Mutating a minibinder against an Enterococcaceae PepSY domain-containing protein

The target is a PepSY domain-containing protein from Enterococcaceae.

Target sequence: MNEPLAKEDISFDLNGNIPKLYIKGQEAGVVSMTNHYVTSHIWGEGTNAITFVYLTNDDPKQKVLSIDRITGEVMNQ

Starting binder sequence: SKLTVAEIKRLFQDEFDAIRRKIDAGADPDEPVEFSVTMTREQIEQGPQAVFRAMDELLDEVDRARRG

A model of the two together, with the target as the first chain:
């Protein structure tokens, strides 16, 4: 069982021509990207999240990572 | 070539129209409205910033409709 990624292990850049995802300083192969949005509501502030399905060089298994688009906080693992 | 915001809105028109229909049908403005767009690698390579801008514009439209 692998340890979960820490917030510090994850970096992303959505401002260029192609979104970039970096895992522990290495660019990941992004297979798909989902922008998920939930409006604010009576139970709290909403969510603006990006979900990556990605591959890394050292692991052929597709992985899924959801990140708060504004704060960079990991939302699942 | 890069896609424009207008082109992205046409590609995802069904999703945008579904949100507008929920608002028009009198959805409770205090309840969450969920919306998502999935881009394949090929779509990402064509112009991801237009998708982000179109999503941000939809957010603004929903917020305005919910407030009044």
């Amino acid at each position: 069982m692998n340890e979960p990624l820490a917030k510090e292990d994850i970096s992303f850049d959505l401002n260029g021509n192609i979104p970039k995802l970096y895992i522990k300083g290495q660019e990941a192969g992004v297979v798909s990207m989902t922008n998920h949005y939930v409006t604010s509501h009576i139970w709290g502030e909403g969510t603006n999240a990006i979900t990556f399905v990605y591959l890394t060089n050292d692991d052929p298994k597709q992985k899924v990572l959801s990140i708060d688009r504004i704060t960079g906080e990991v939302m699942n693992q | 070539s890069k896609l424009t915001v207008a082109e992205i809105k046409r590609l995802f028109q069904d999703e945008f129209d579904a949100i507008r229909r929920k608002i028009d049908a009198g959805a409770d403005p205090d309840e969450p409205v969920e919306f998502s767009v999935t881009m394949t690698r090929e779509q990402i390579e064509q112009g991801p910033q237009a998708v982000f801008r179109a999503m941000d514009e939809l957010l603004d439209e929903v917020d305005r409709a919910r407030r009044g």

Every structure here is generated by a model, and every effect on binding is a prediction from those structures, not a measurement.

The first design makes the mutation D63E in the binder's third helix, where the aspartate only grazes target Y37. Predicted affinity is essentially unchanged. The longer glutamate brushes target T39 and S40 without forming a firm interaction, which may be why the extra reach earns nothing here. The starting sequence remains the baseline, the best design so far and the one each new design is built from and compared with.

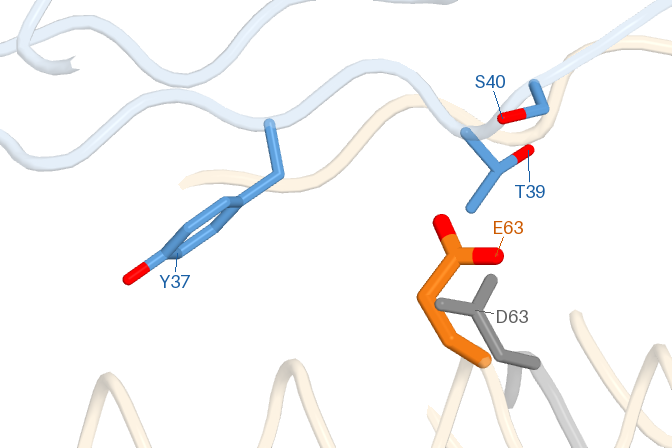
Binder mutation D63E, with the old side chain in gray, the new one in orange, and target Y37, T39 and S40 in blue. In every panel, a dashed line is a polar contact in that particular model; the text follows the consensus of the predictions, so the two can differ.

V33I alters the loop leading into the binder's strand, where the valine is hydrogen-bonded to target T39, main chain to main chain. Computed binding stays level, and the mutation is not kept. Isoleucine makes the same bonds, as one would expect of a backbone contact. Elsewhere, binder D56 loses its salt bridge to target R69 and binder R66 its hydrogen bond to target T39, at no evident cost.

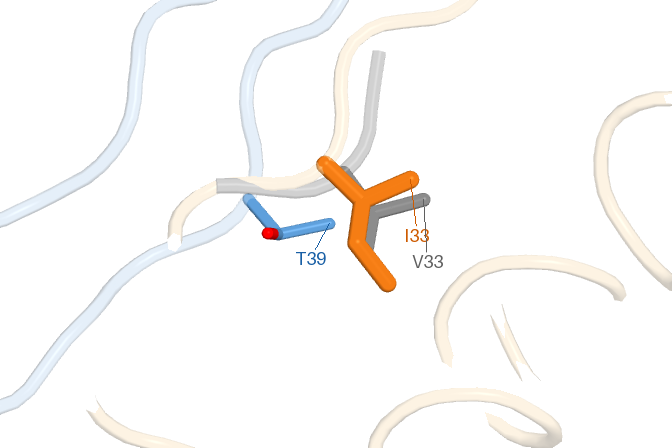
Binder mutation V33I beside target T39.

R66M replaces an arginine near the end of the third helix that lies against target T39 and hydrogen-bonds to it and to the backbone of target S40. By the model, this design is about as likely to bind as the baseline. Methionine hardly reaches T39. The binder also loses the D56 salt bridge and the backbone bond from D30 to target I42, while its P32 gains contact with target V38. The arginine's polar bonds appear dispensable, perhaps because water competes for them.

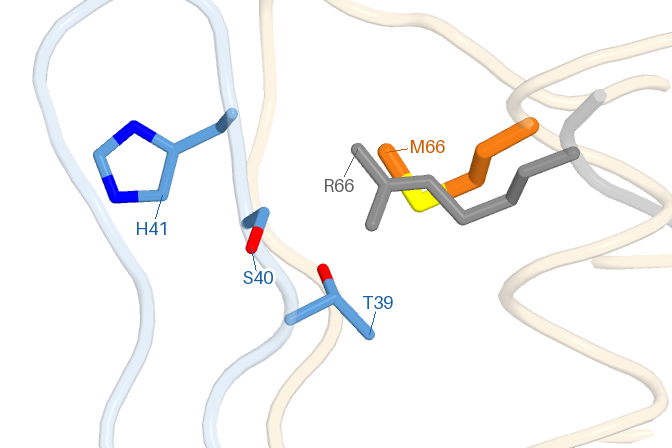
Binder mutation R66M with target T39, S40 and H41.

In the binder's strand, S36D changes a serine that rests against target H36. There is no predicted gain or loss. Aspartate keeps that contact, adds a hydrogen bond to the histidine and touches target T34, while binder M55 parts from target N35. The new bond may only repay the cost of stripping water from a carboxylate.

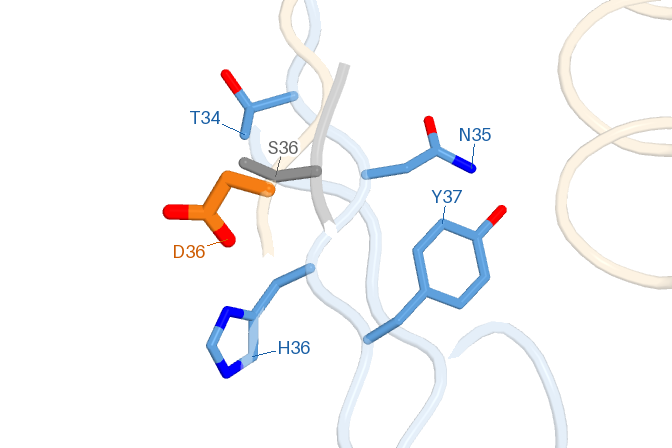
Binder mutation S36D opposite target T34, N35, H36 and Y37.

R41A trims a residue in the second helix whose main chain pairs with that of target V31. The modelled interaction is about as strong as before. Alanine retains the backbone bond, so the long charged side chain seems to contribute little. Binder E34 also slips off target H36.

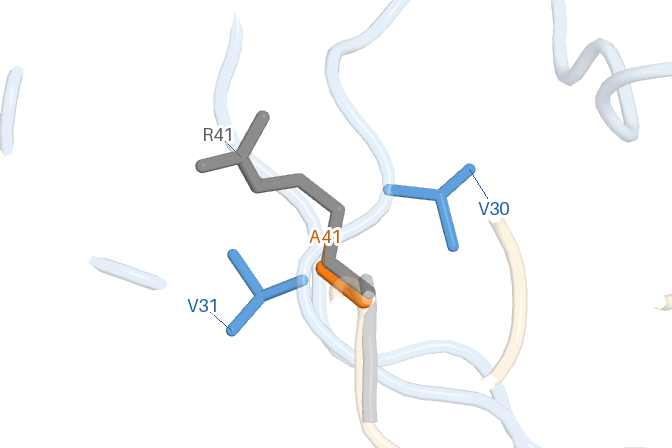
Binder mutation R41A near target V30 and V31.

Near the binder's N terminus, K2V removes a lysine that hydrogen-bonds to target N17. Predicted affinity holds steady. Valine finds no lasting partner, and binder M55 again loses touch with target N35. A bond between a flexible lysine and a target loop is probably worth little.

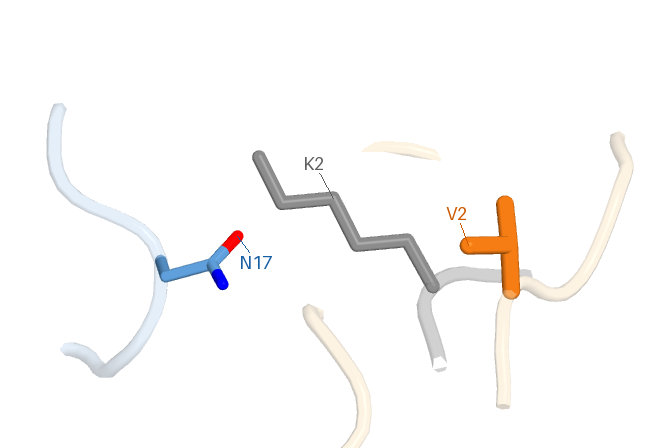
Binder mutation K2V and target N17.

The next design combines E34L, F35M and P48E. In the baseline, binder E34 lies against target H36 and V38, F35 pairs its backbone with target Y37, and P48, in the third helix, sits on target P19. The result is a predicted loss. The model cannot place this binder reliably, so there are no new contacts to read. Losing an aromatic ring from the strand or putting a charge beside the target's proline could each do harm, but the three mutations cannot be separated here.

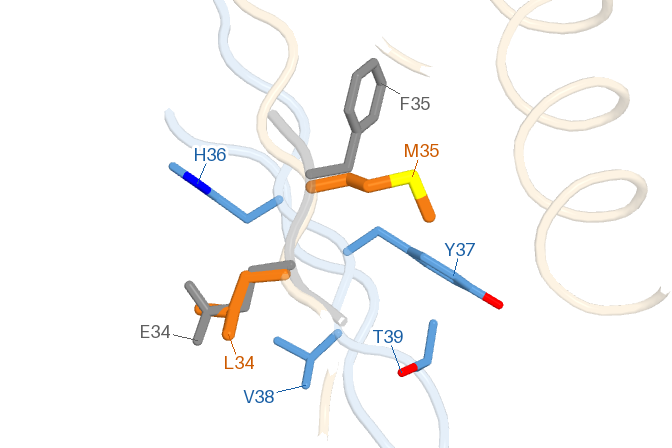
Binder mutations F35M and E34L with target H36, Y37, V38 and T39.

E31Y changes a binder loop residue that has only glancing contact with target T39 and H41. Computed binding hardly moves. The tyrosine settles against target W43, an aromatic pairing that looks attractive but may be too exposed, out at the edge of the site, to matter.

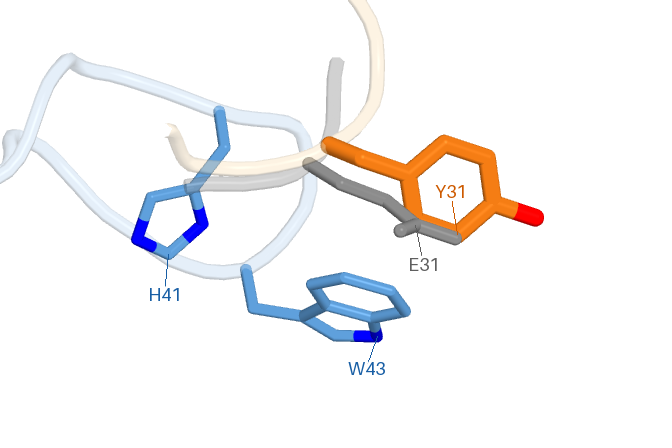
Binder mutation E31Y with target H41 and W43.

L59W enlarges a third-helix residue that leans on target Y37. The design comes out no more or less likely to bind, by the model. Tryptophan covers target Y37 and T39 and hydrogen-bonds to the backbone of target V38, and binder R41 gains packing against target V31. However, binder E34, M55 and R66 each give up an interaction, with target H36, N35 and T39 respectively. The large ring seems to trade one set of contacts for another.

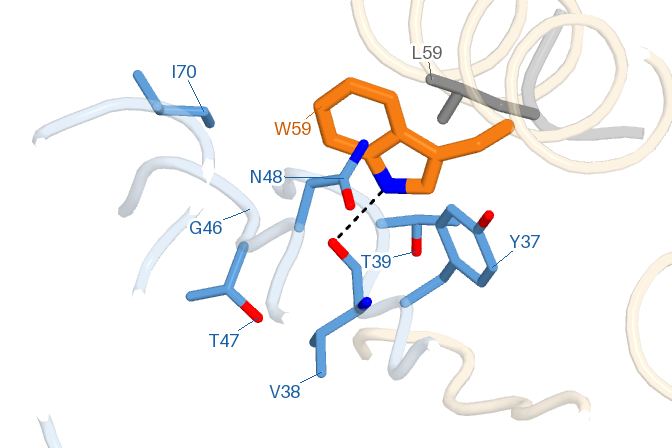
Binder mutation L59W among target residues including Y37, V38 and T39.

V37S falls in the binder's strand, at a valine that shares backbone hydrogen bonding with target N35. Predicted affinity decreases, and the model no longer settles on a bound arrangement. Serine could in principle make the same backbone bonds, so the likely cause is the side chain: valine favors an extended strand and offers a nonpolar surface, and serine does less of both.

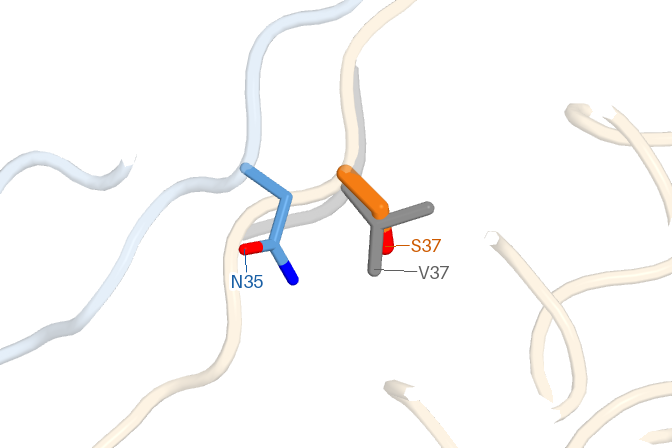
Binder mutation V37S across from target N35.

D30E, E34Q and I44A come together. Binder D30 touches target I42 and bonds to its backbone, E34 contacts target H36 and V38, and I44, in the second helix, nestles against target P19, S32 and M33. The modelled interaction gets weaker, with no dependable structure of the complex. Removing most of the isoleucine's nonpolar bulk is a plausible cause, though this design does not isolate it. The baseline is still the starting sequence.

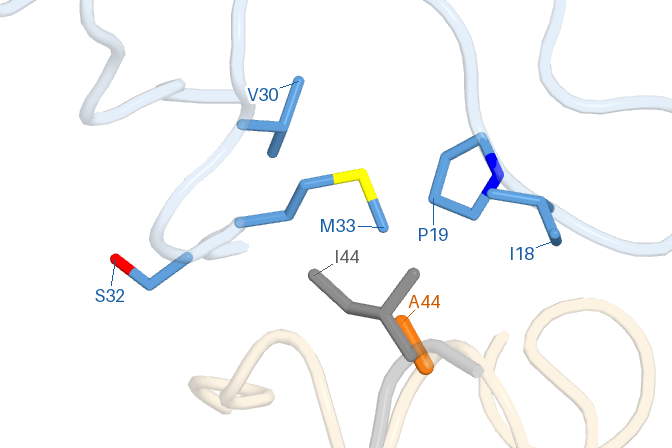
Binder mutation I44A with target I18, P19, V30, S32 and M33.

P48F puts an aromatic ring where the binder's proline touches just target P19. Computed binding goes up. The phenylalanine spreads across target L14, G16, N17, I18, P19 and M33, and binder E45 now meets target I18, although binder R66 loses its hydrogen bond to target T39. The ring probably fills a largely nonpolar hollow between the target's loop and strand that proline is too small to occupy. This design becomes the baseline.

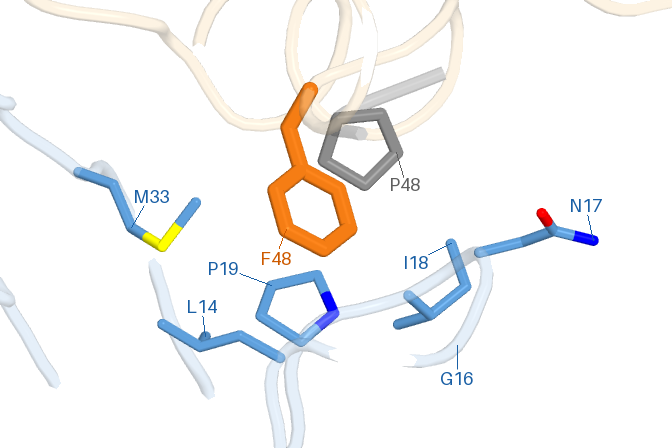
Binder mutation P48F with target L14, G16, N17, I18, P19 and M33.

On that background, V33T, E34H and F35K change three consecutive binder residues. V33 is backbone-bonded to target T39, E34 touches target H36 and V38 and hydrogen-bonds to the histidine, and F35 now lies against target Y37 as well as pairing with its backbone. The predicted loss is large, and the binder has no well-defined position on the target. Exchanging two nonpolar side chains for polar ones, one of them charged, may undermine the pairing strand, but no single mutation can be blamed.

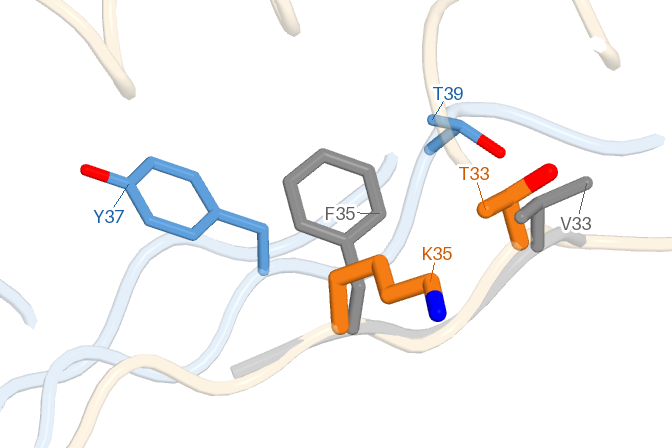
Binder mutations V33T and F35K with target Y37 and T39.

F35H alone swaps the phenylalanine lying on target Y37 for a smaller, more polar ring. The model finds this design less likely to bind. Histidine preserves the backbone pairing with Y37 but loses the packing against it. That suggests the main-chain bonds need support from a large nonpolar ring, a reading consistent with the combined designs that put methionine or lysine here.

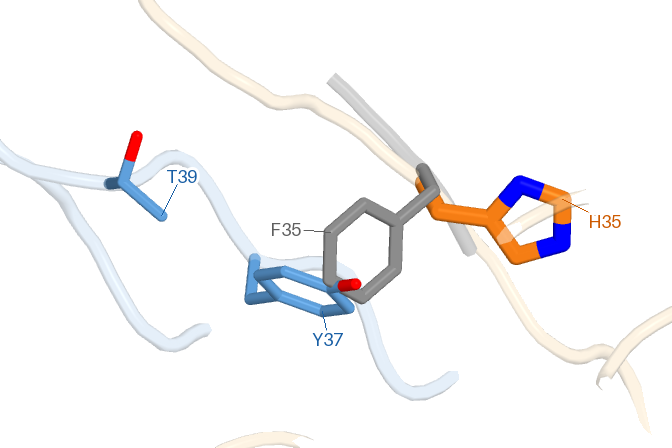
Binder mutation F35H beside target Y37 and T39.

D63M revisits the third-helix aspartate, which has no persistent target contact in this baseline. Computed binding goes down. Methionine merely skims target T39, and contacts shuffle at the far end of the interface: binder I44 moves from target M33 to I18, binder E45 leaves target I18, and binder Q49 replaces F48 against target G16. These shifts do not clearly explain the result, though a nonpolar side chain left exposed is a poor substitute for a charged one.

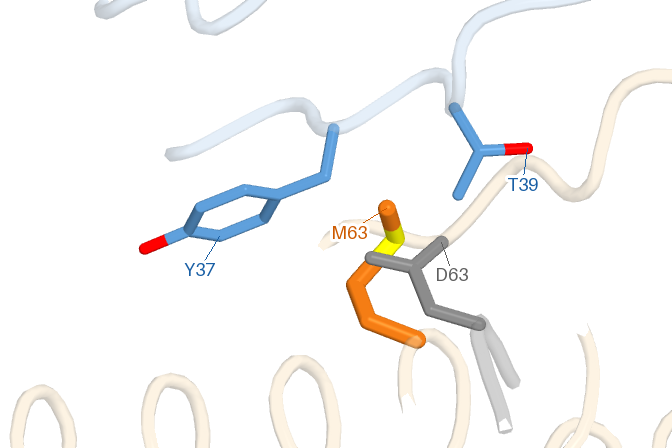
Binder mutation D63M near target Y37 and T39.

Another design joins V33I, L59I and D63E. Beforehand, binder V33 bonds through its backbone to target T39, L59 rests on target Y37, and D63 has no regular partner. Predicted affinity increases by a large margin. Both isoleucines keep their predecessors' contacts, while E63 now lies along target Y37 and hydrogen-bonds to it, and binder R66 gains packing against target T39.

The glutamate is the visible novelty, but D63E and V33I each make no difference alone in the starting sequence, and L59I has no test of its own. Perhaps the isoleucines adjust how the helix sits against the strand, letting the longer acid reach the tyrosine; the presence of binder F48 could also matter. The credit belongs to the combination, and all three mutations join P48F in the baseline.

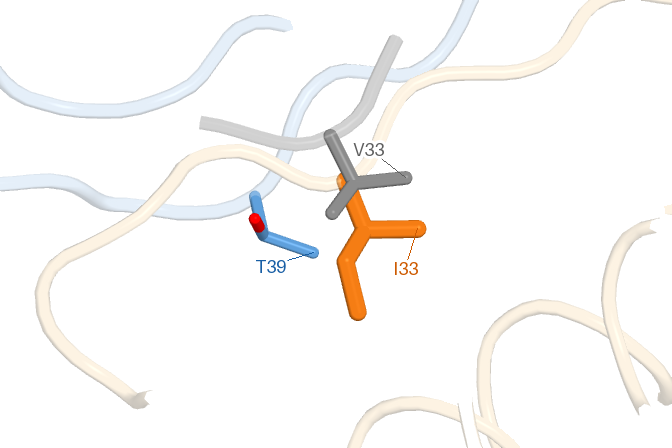
Binder mutation V33I with target T39.

I44V shortens the second-helix isoleucine, which at this point contacts target P19 and S32. The modelled interaction is much the same, so isoleucine stays. Valine lets go of S32 but holds on to P19, suggesting that a branched nonpolar group against the proline is enough.

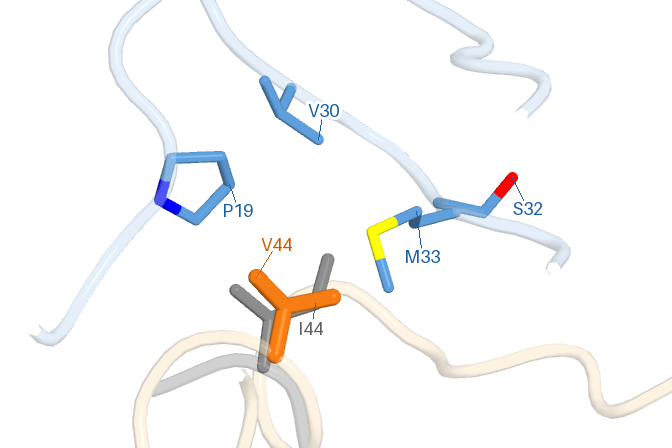
Binder mutation I44V with target P19, V30, S32 and M33.

V51F enlarges a third-helix valine that makes no consistent contact with the target. This brings a predicted gain. The phenylalanine reaches target M33 and N35. Binder E63 also picks up a hydrogen bond to the backbone of target S40, while binder E34 loses its bond to target H36 and binder F52 comes off target L14. The ring probably bridges a gap that valine cannot, extending the nonpolar cluster around the target's methionine. V51F is carried into the baseline.

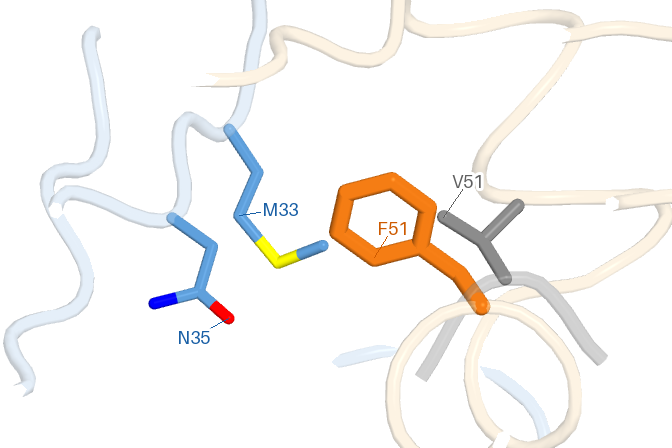
Binder mutation V51F with target M33 and N35.

E34D shortens the strand glutamate, which now contacts only target V38. Computed binding shows no real change, and the glutamate is retained. Aspartate makes only faint contact with target Y37 and V38, so the packing of this side chain appears to count for little.

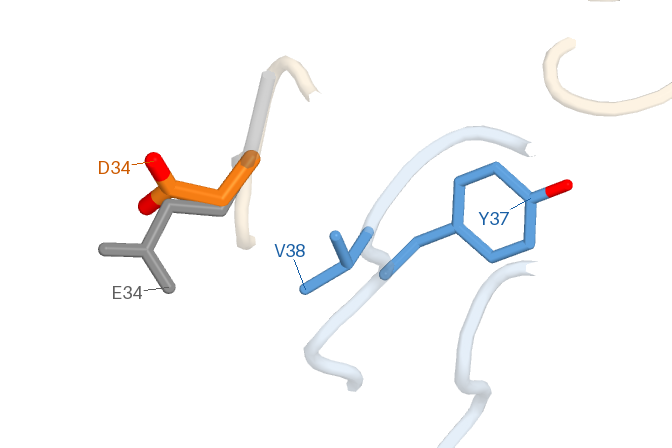
Binder mutation E34D near target Y37 and V38.

The best design overall carries V33I, P48F, V51F, L59I and D63E. By the model, it is far more likely to bind than the starting sequence, and its interface is predicted with confidence.

Final binder sequence: SKLTVAEIKRLFQDEFDAIRRKIDAGADPDEPIEFSVTMTREQIEQGFQAFFRAMDELIDEVERARRG

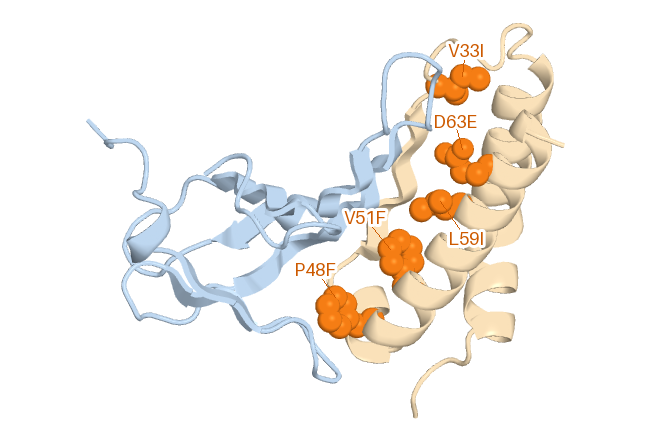
The whole final complex, with the target in pale blue, the binder in pale orange, and the side chains that differ from the start as orange spheres.

The predictions favor a binder that pairs its backbone along the target's strand and the adjoining loop. Binder residues 30, 33, 35, 37, 39 and 41 bond to target I42, T39, Y37, N35, M33 and V31, respectively. Side chains still matter in the middle of this run, where phenylalanine is preferred at binder position 35 and valine at 37.

Beside that pairing, the model rewards nonpolar cover around target M33 and P19. Phenylalanines at binder positions 48 and 51 each bring a predicted gain, joining binder M39, F52 and a branched residue at 44, either isoleucine or valine. Around target Y37, T39 and S40, the favored arrangement is isoleucine at binder positions 33 and 59 together with a hydrogen-bonding glutamate at 63, best treated as a set.

The predictions argue against polar replacements at binder positions 35 and 37 and against methionine at 63. Glutamate at 48 and alanine at 44 are suspect too, though they appear only alongside other mutations. The single changes tried at binder positions 2, 31, 34, 36, 41 and 66 leave computed binding about where it was, so an extra contact there is less promising than a well-supported strand with snug nonpolar packing beside it.